# Editing a nanobody against a DUF6894 domain

A cysteine sits in a loop on the target's surface, with greasy and charged residues close on either side. The target is a DUF6894 domain-containing protein from Methylobacterium, and the binder is a nanobody. All structures and binding outcomes here are computed, with no experimental measurements behind them.

Target sequence: MPRYFFDTNDGLDFRDHIGCEFRDQAALRRGALKAITGLLAAGSEKCDSYSVVLQVRDEQDETIFVIRSVCQIDIQDKF

Starting nanobody: QVQLQESGGGLVQPGGSLRLSCAASGSTSLIMIMGWYRQAPGKQRELVAAIYSYGSTTYADSVKGRFTISRDNAKNTVYLQMNSLKPEDTAVYYCTAALKGYEPDYWGQGTQVTVSS

Here is the predicted structure of the unmutated complex.
């Protein structure tokens, strides 16, 4: 199965040297979405604004797609 | 701020099985990757298996089909089931955790696995 790498940036760059195998593009897309949503949730626990970019790269070092995400928590006056 | 405690190492005959356990404590909610590295005498540490918080797993080619990593989220514990053990699996096995990157931020003290007749 092809191997793909998830490079992430939340203000710091993290290059994926391990990678994971995915059967097809649908599985890859699901995996990338699960990864970035988990990172966004963890990062947002103590920050009202948090962003993370996830770049999917193949074994030839070519970018396949990029997911950009932001979570912004707007606290209301009485909270 | 993460502490890792391995257990389950020991002496086993070729073809045998062992299960390693690693309990994580402290600030465990931020761990992206838990995994196992091993180091044989005179060799560099190498990745054996890793499990991601989002469910993906990866294995070194030398252990695929023989080793299985799994996680018990309720106990913050990962397991390495090692089947069909060979003498070349002899090493100190280290539990590891990585928070946001792919290089381990935390290492356990290691547990010895010895495979010999």
């Amino acid at each position: 199965m092809p191997r793909y790498f998830f490079d992430t940036n939340d203000g710091l760059d993290f290059r994926d040297h391990i990678g994971c195998e995915f059967r097809d593009q649908a599985a890859l897309r699901r995996g990338a979405l699960k990864a970035i949503t988990g990172l966004l949730a963890a990062g947002s626990e103590k920050c009202d604004s948090y962003s993370v970019v996830l770049q999917v790269r193949d074994e030839q070092d070519e970018t396949i797609f990029v997911i950009r995400s932001v979570c912004q928590i707007d606290i209301q006056d009485k909270f | 701020q993460v502490q890792l405690q391995e257990s389950g190492g020991g002496l086993v005959q070729p073809g045998g099985s062992l299960r390693l356990s690693c309990a994580a404590s402290g600030s465990t909610s931020l761990i992206m990757i838990m995994g196992w590295y091993r180091q044989a005498p005179g060799k560099q540490r190498e990745l054996v298996a890793a499990i991601y918080s989002y469910g993906s797993t990866t294995y070194a080619d030398s252990v695929k089909g023989r080793f299985t990593i799994s996680r018990d989220n309720a106990k913050n514990t990962v397991y390495l089931q090692m089947n069909s053990l060979k003498p070349e699996d002899t090493a100190v096995y280290y539990c590891t955790a990585a928070l946001k990157g792919y290089e381990p931020d935390y290492w356990g003290q290691g547990t010895q696995v010895t495979v010999s007749s």

Numbering is sequential along each chain and follows no antibody scheme. At the start, the nanobody's CDR2 loop covers that cysteine, the target's Cys20, and reaches a nearby helix, while CDR3 lies by the target's Phe14. Each variant is compared with the reference, the best design so far.

## Y102W

Y102W, in CDR3, likely disfavors complex formation strongly. The binder's Tyr102 hydrogen-bonds to the backbone of the target's Phe6 and lies against Phe14, Arg15, Asp16 and Ile18. Tryptophan is bulkier and lacks the hydroxyl, so it may not fit this niche, and the variant has no reliable placement on the target.

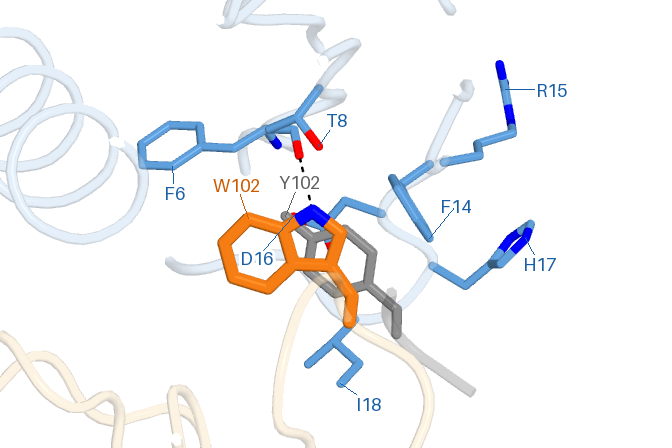
Y102W near the target's Phe6, Phe14 and Asp16, with the old side chain gray, the new one orange and target residues blue. These views use one predicted model apiece and draw its polar contacts as dashes; the text goes by what most predictions agree on, which may be fewer bonds.

## G101P

Adding G101P to CDR3 should make binding much weaker. The binder's Gly101 only grazes the target's Phe14, yet with proline no convincing complex emerges. Proline restricts the backbone and removes its amide hydrogen, so it probably disturbs the shape of the loop.

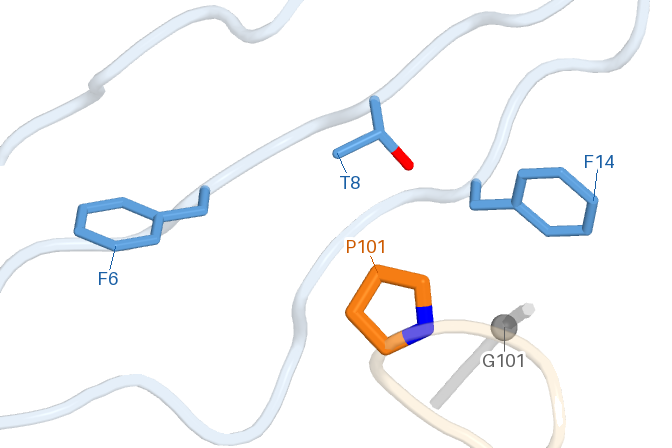
G101P laid onto the earlier pose, beside the target's Phe6, Thr8 and Phe14.

## K100N

The CDR3 edit K100N is predicted to leave affinity about unchanged. The binder's Lys100 forms a salt bridge with the target's Asp10 and touches Phe14, whereas Asn100 makes a backbone hydrogen bond with Arg15. The binder shifts, bringing its Met32 and Ile33 against the target's Phe14 but losing other contacts, including its Tyr102 hydrogen bond. Gains and losses seem to cancel, and lysine stays.

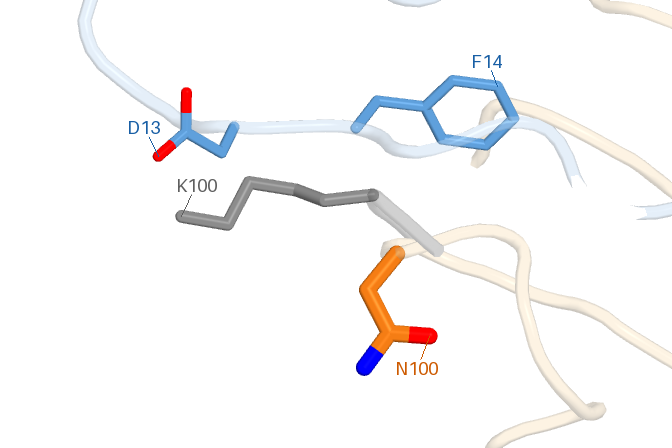
K100N near the target's Asp13 and Phe14, with the old binder laid onto the new pose.

## Y52L

After Y52L, in CDR2, the binder is expected to show a large loss of affinity relative to the reference. Its Tyr52 rests against the target's Cys20. Leucine keeps the hydrophobicity but gives up the flat ring and hydroxyl, and the model finds no dependable binding position.

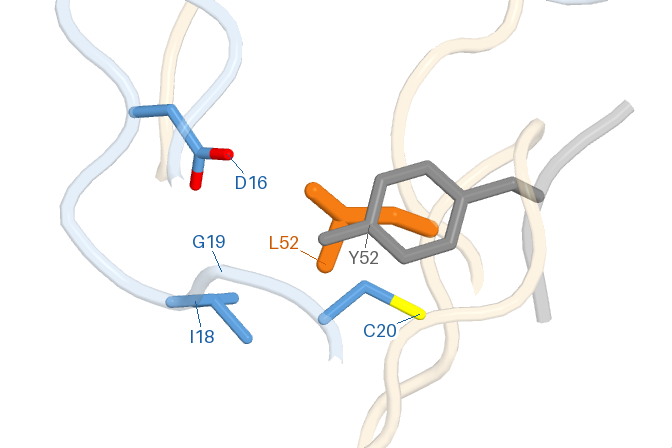
Y52L beside the target's Asp16, Ile18, Gly19 and Cys20.

## Y52M

Y52M likely disfavors complex formation strongly too. Methionine is longer and more flexible than leucine, and might mold itself around the target's Cys20, but the pose is again uncertain. A greasy chain alone appears unable to replace this tyrosine.

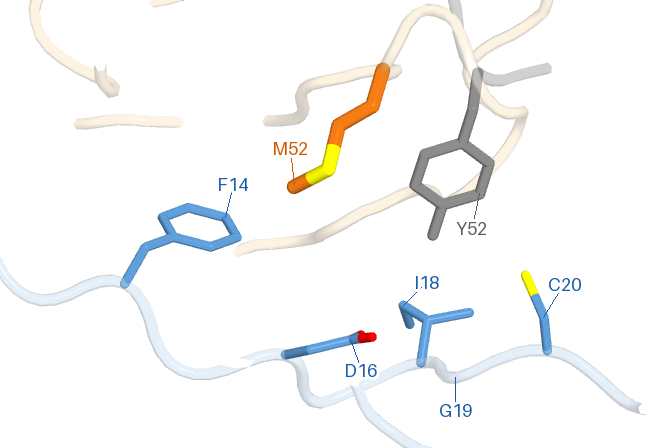
Y52M among the target's Phe14, Asp16, Ile18 and Cys20.

## S56G

Adding S56G to CDR2 should make binding weaker. The binder's Ser56 sits against the target's Cys20, which glycine scarcely reaches. Removing even this small side chain probably leaves a gap, and may also loosen the loop.

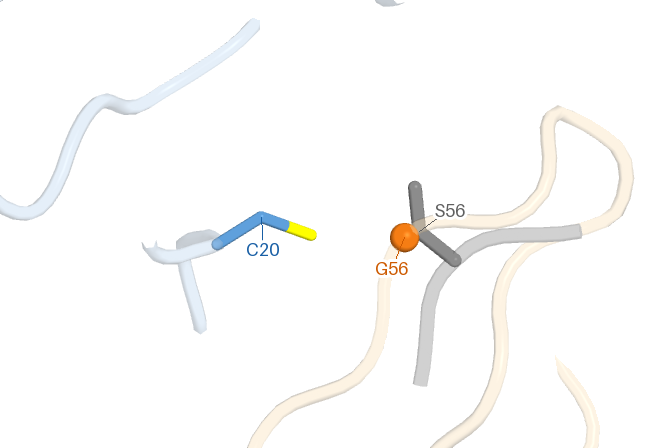
S56G next to the target's Cys20.

## Y54I

The CDR2 edit Y54I is predicted to compromise affinity severely. The binder's Tyr54 leans on Lys34 and Ala35 in the target's helix, while the isoleucine variant cannot be placed with confidence. Isoleucine is shorter and branches next to the backbone, which may limit its reach or strain the loop.

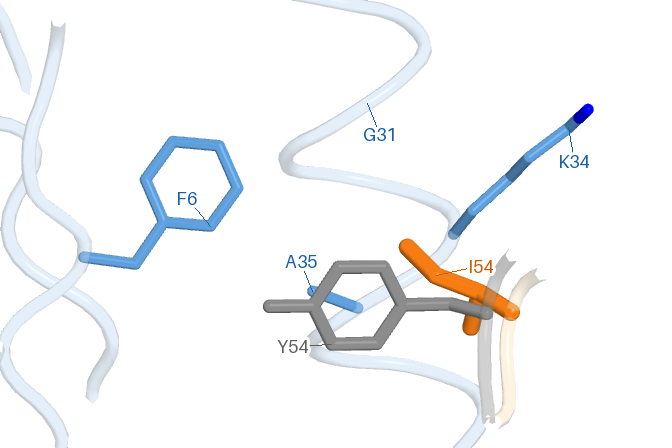
Y54I laid onto the earlier pose, by the target's Phe6, Gly31, Lys34 and Ala35.

## Y52G

After Y52G, the binder is expected to show far lower affinity than the reference. Glycine removes the whole side chain that covers the target's Cys20, and no credible pose remains. Together with the leucine and methionine variants, this suggests that the site needs tyrosine's ring, its hydroxyl or both.

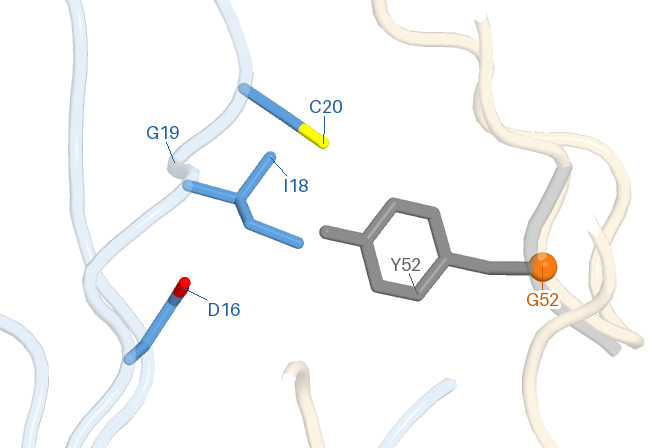
Y52G beside the target's Asp16, Ile18, Gly19 and Cys20.

## A98S

A98S, in CDR3, likely favors complex formation. Neither alanine nor serine makes a lasting contact with the target here, so the contacts do not explain the result. The added hydroxyl might influence the loop's conformation. This variant becomes the reference.

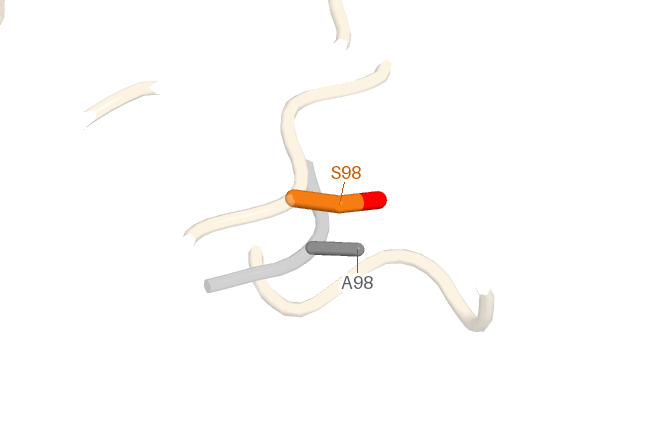
A98S, with no target residue close enough to be drawn.

## T58L

Adding T58L to CDR2 should make binding much weaker. The binder's Thr58 hydrogen-bonds to the target's Arg3 and the backbone of Gly19, and touches Ile18. Leucine brings bulk without a hydroxyl, which probably suits these polar partners poorly, and the complex is no longer well defined.

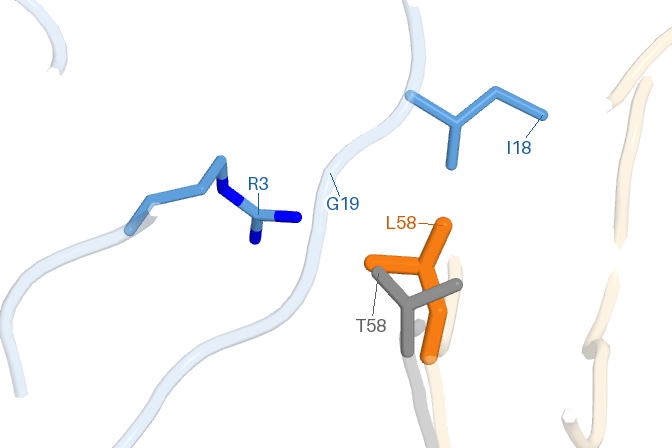
T58L near the target's Arg3, Ile18 and Gly19.

## S56L

The CDR2 edit S56L is predicted to boost affinity greatly. Where serine meets only the target's Cys20, leucine also reaches Phe6 and Lys34, apparently filling a largely hydrophobic space between loop, strand and helix. That agrees with the predicted loss on shrinking this residue to glycine.

The pose shifts as well. The binder's Met32 and Ile33 settle onto the target's Phe14, and its Lys64 moves away from the like-charged target Arg3, although the binder's Tyr54 and Thr58 give up some packing. The reference now carries A98S and S56L.

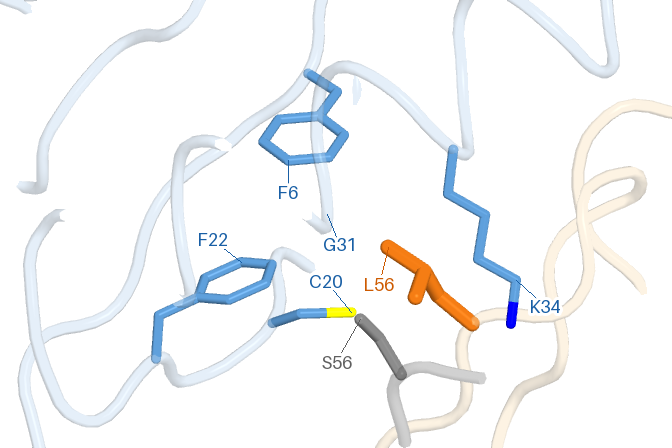
S56L among the target's Phe6, Cys20, Phe22, Gly31 and Lys34.

## L99Y

After L99Y, in CDR3, the binder is expected to show a loss of affinity relative to the reference. Leucine brushes the target's Phe14, and tyrosine adds only a glancing contact with Asp13. A hydrogen bond that the binder's Ser98 now makes with the target's His17 disappears, so the larger ring may disturb the loop for little return.

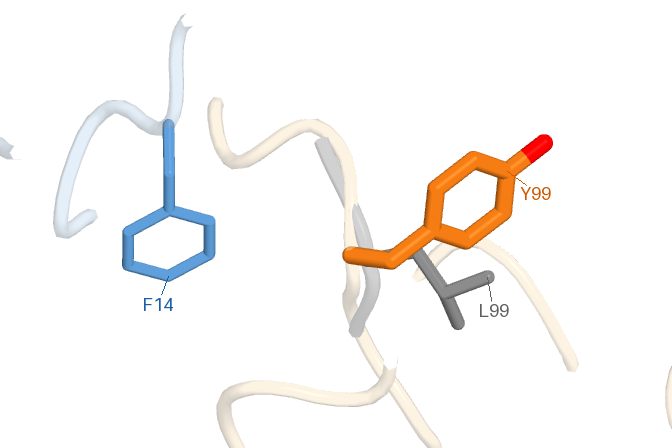
L99Y beside the target's Phe14.

## L99I

L99I likely leaves complex formation essentially unaffected. Isoleucine matches leucine in size and hydrophobicity, and makes the same faint contact with the target's Phe14. This peripheral position seems to tolerate a conservative swap, and the reference keeps leucine.

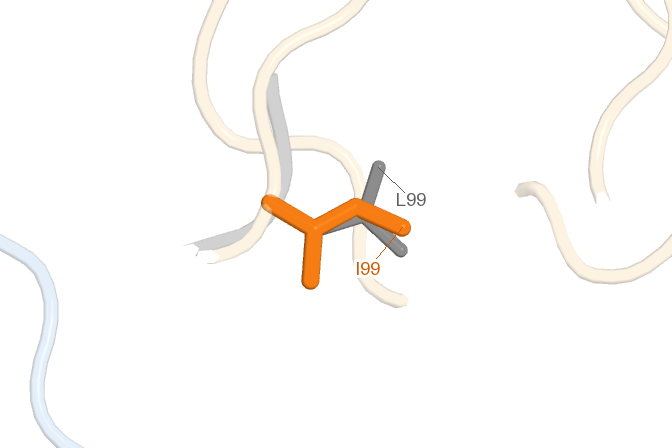
L99I, with no target residue near enough to be shown.

## Y54M

Adding Y54M to CDR2 should make little difference to binding. The binder's Tyr54 now contacts the target's Phe6, Ala35 and Leu39, and methionine trades Phe6 for Gly38. Elsewhere, the binder's Lys100 regains its salt bridge with the target's Asp10, while its Met32 and Leu56 lose contacts with the helix.

A long, unbranched chain may follow the helix better than isoleucine does, though that variant began from a different reference. Tyrosine stays.

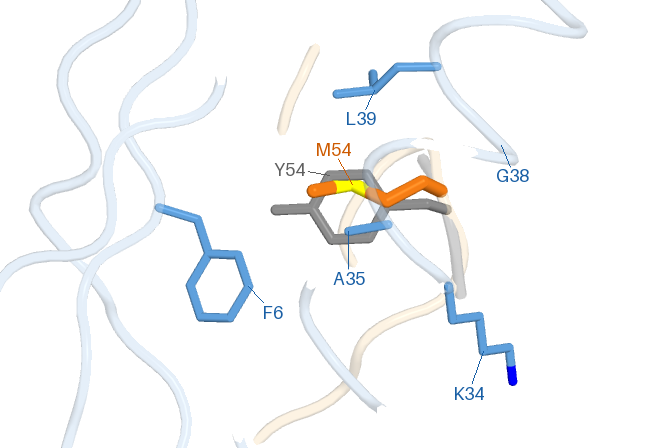
Y54M by the target's Phe6, Ala35, Gly38 and Leu39.

## I33R

The CDR1 edit I33R is predicted to compromise affinity. The binder's Ile33 nestles against the target's Phe14 and Ile18, whereas arginine keeps only Ile18. The pose shifts, and despite some new CDR2 contacts, the binder's Met32 leaves the target's Phe14 and its Tyr52 loses a hydrogen bond to the target's Asp16. A long, charged side chain probably fits this greasy patch badly.

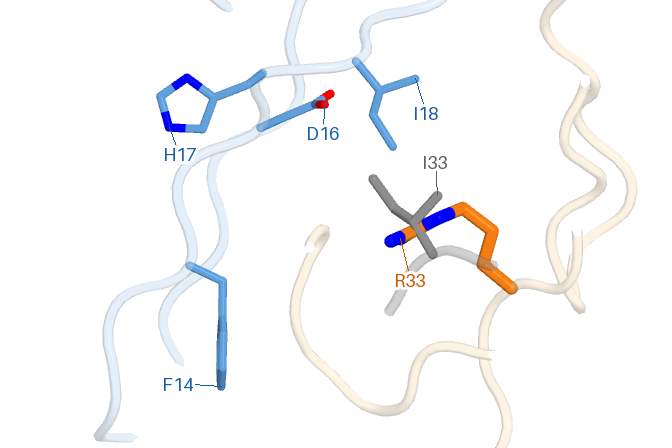
I33R near the target's Phe14, Asp16, His17 and Ile18.

## Y102R

After Y102R, in CDR3, the binder is expected to show a gain in affinity over the reference. By now its Tyr102 only lies against the target's Arg15 and shares a backbone hydrogen bond with it. Arginine makes no persistent contact at all.

Any benefit therefore seems indirect. The binder's Ser98 comes against the target's Phe14 and its Lys100 forms the salt bridge with the target's Asp10, while several CDR3 contacts with the target's Arg15 and His17 go. Arginine is comfortable in water and may let the loop resettle, which tryptophan may not have allowed in the starting pose. This edit is carried forward.

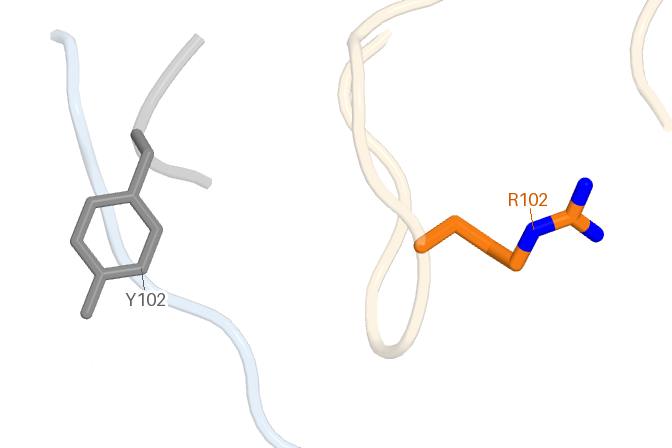
Y102R with the old binder laid onto the new pose and no target residue close enough to be drawn.

## S98R

S98R, in CDR3, likely disfavors complex formation. The binder's Ser98 touches the target's Phe14, while arginine lies against Ile18 instead. It probably brings too much length and charge to this hydrophobic patch, so serine stays.

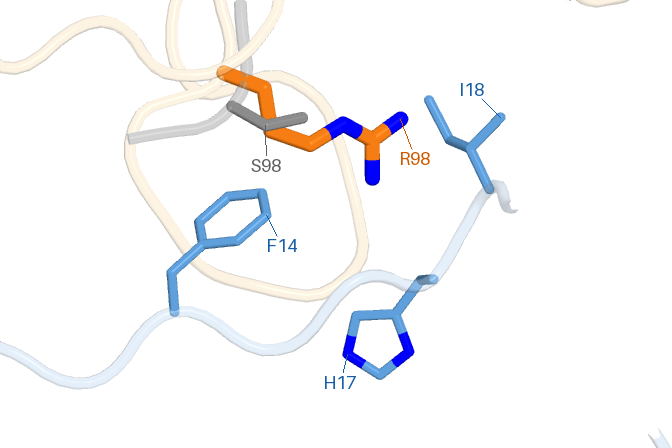
S98R near the target's Phe14, His17 and Ile18.

## The resulting design

The best design combines S56L, A98S and Y102R. It is predicted to bind far better than the starting nanobody, with a confidently modelled interface.

Final nanobody: QVQLQESGGGLVQPGGSLRLSCAASGSTSLIMIMGWYRQAPGKQRELVAAIYSYGLTTYADSVKGRFTISRDNAKNTVYLQMNSLKPEDTAVYYCTASLKGREPDYWGQGTQVTVSS

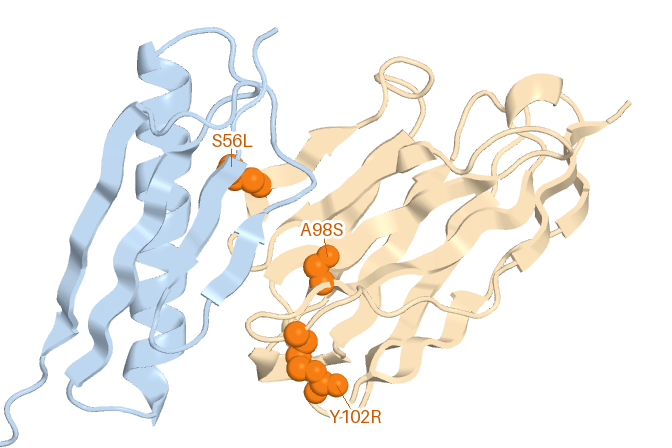
The final complex, with the target pale blue, the binder pale orange and the side chains that differ from the start as orange spheres.

## What this target wants from a binder

The predictions favor an interface carried largely by CDR2. The binder's Leu56 fills the space among the target's Phe6, Cys20, Gly31 and Lys34, where smaller residues fare worse. Binder position 54 suits tyrosine or methionine against the target's helix, and isoleucine looks best avoided.

That hydrophobic packing comes with specific polar contacts. The binder's Tyr52 covers the target's Cys20 and hydrogen-bonds to Asp16 and the Gly19 backbone, while its Thr58 hydrogen-bonds to the target's Arg3. The predictions favor keeping both over the nonpolar replacements tried.

Around the target's Phe14 and Ile18, they favor isoleucine at binder position 33 and a small serine at 98, with arginine disfavored at both. The binder's Lys100 pairs with the target's Asp10, although asparagine does about as well in the starting design. Elsewhere in CDR3, the predictions favor leucine or isoleucine at 99, glycine at 101 and, in the later pose, arginine at 102, and they argue against tyrosine at 99, proline at 101 and tryptophan at 102.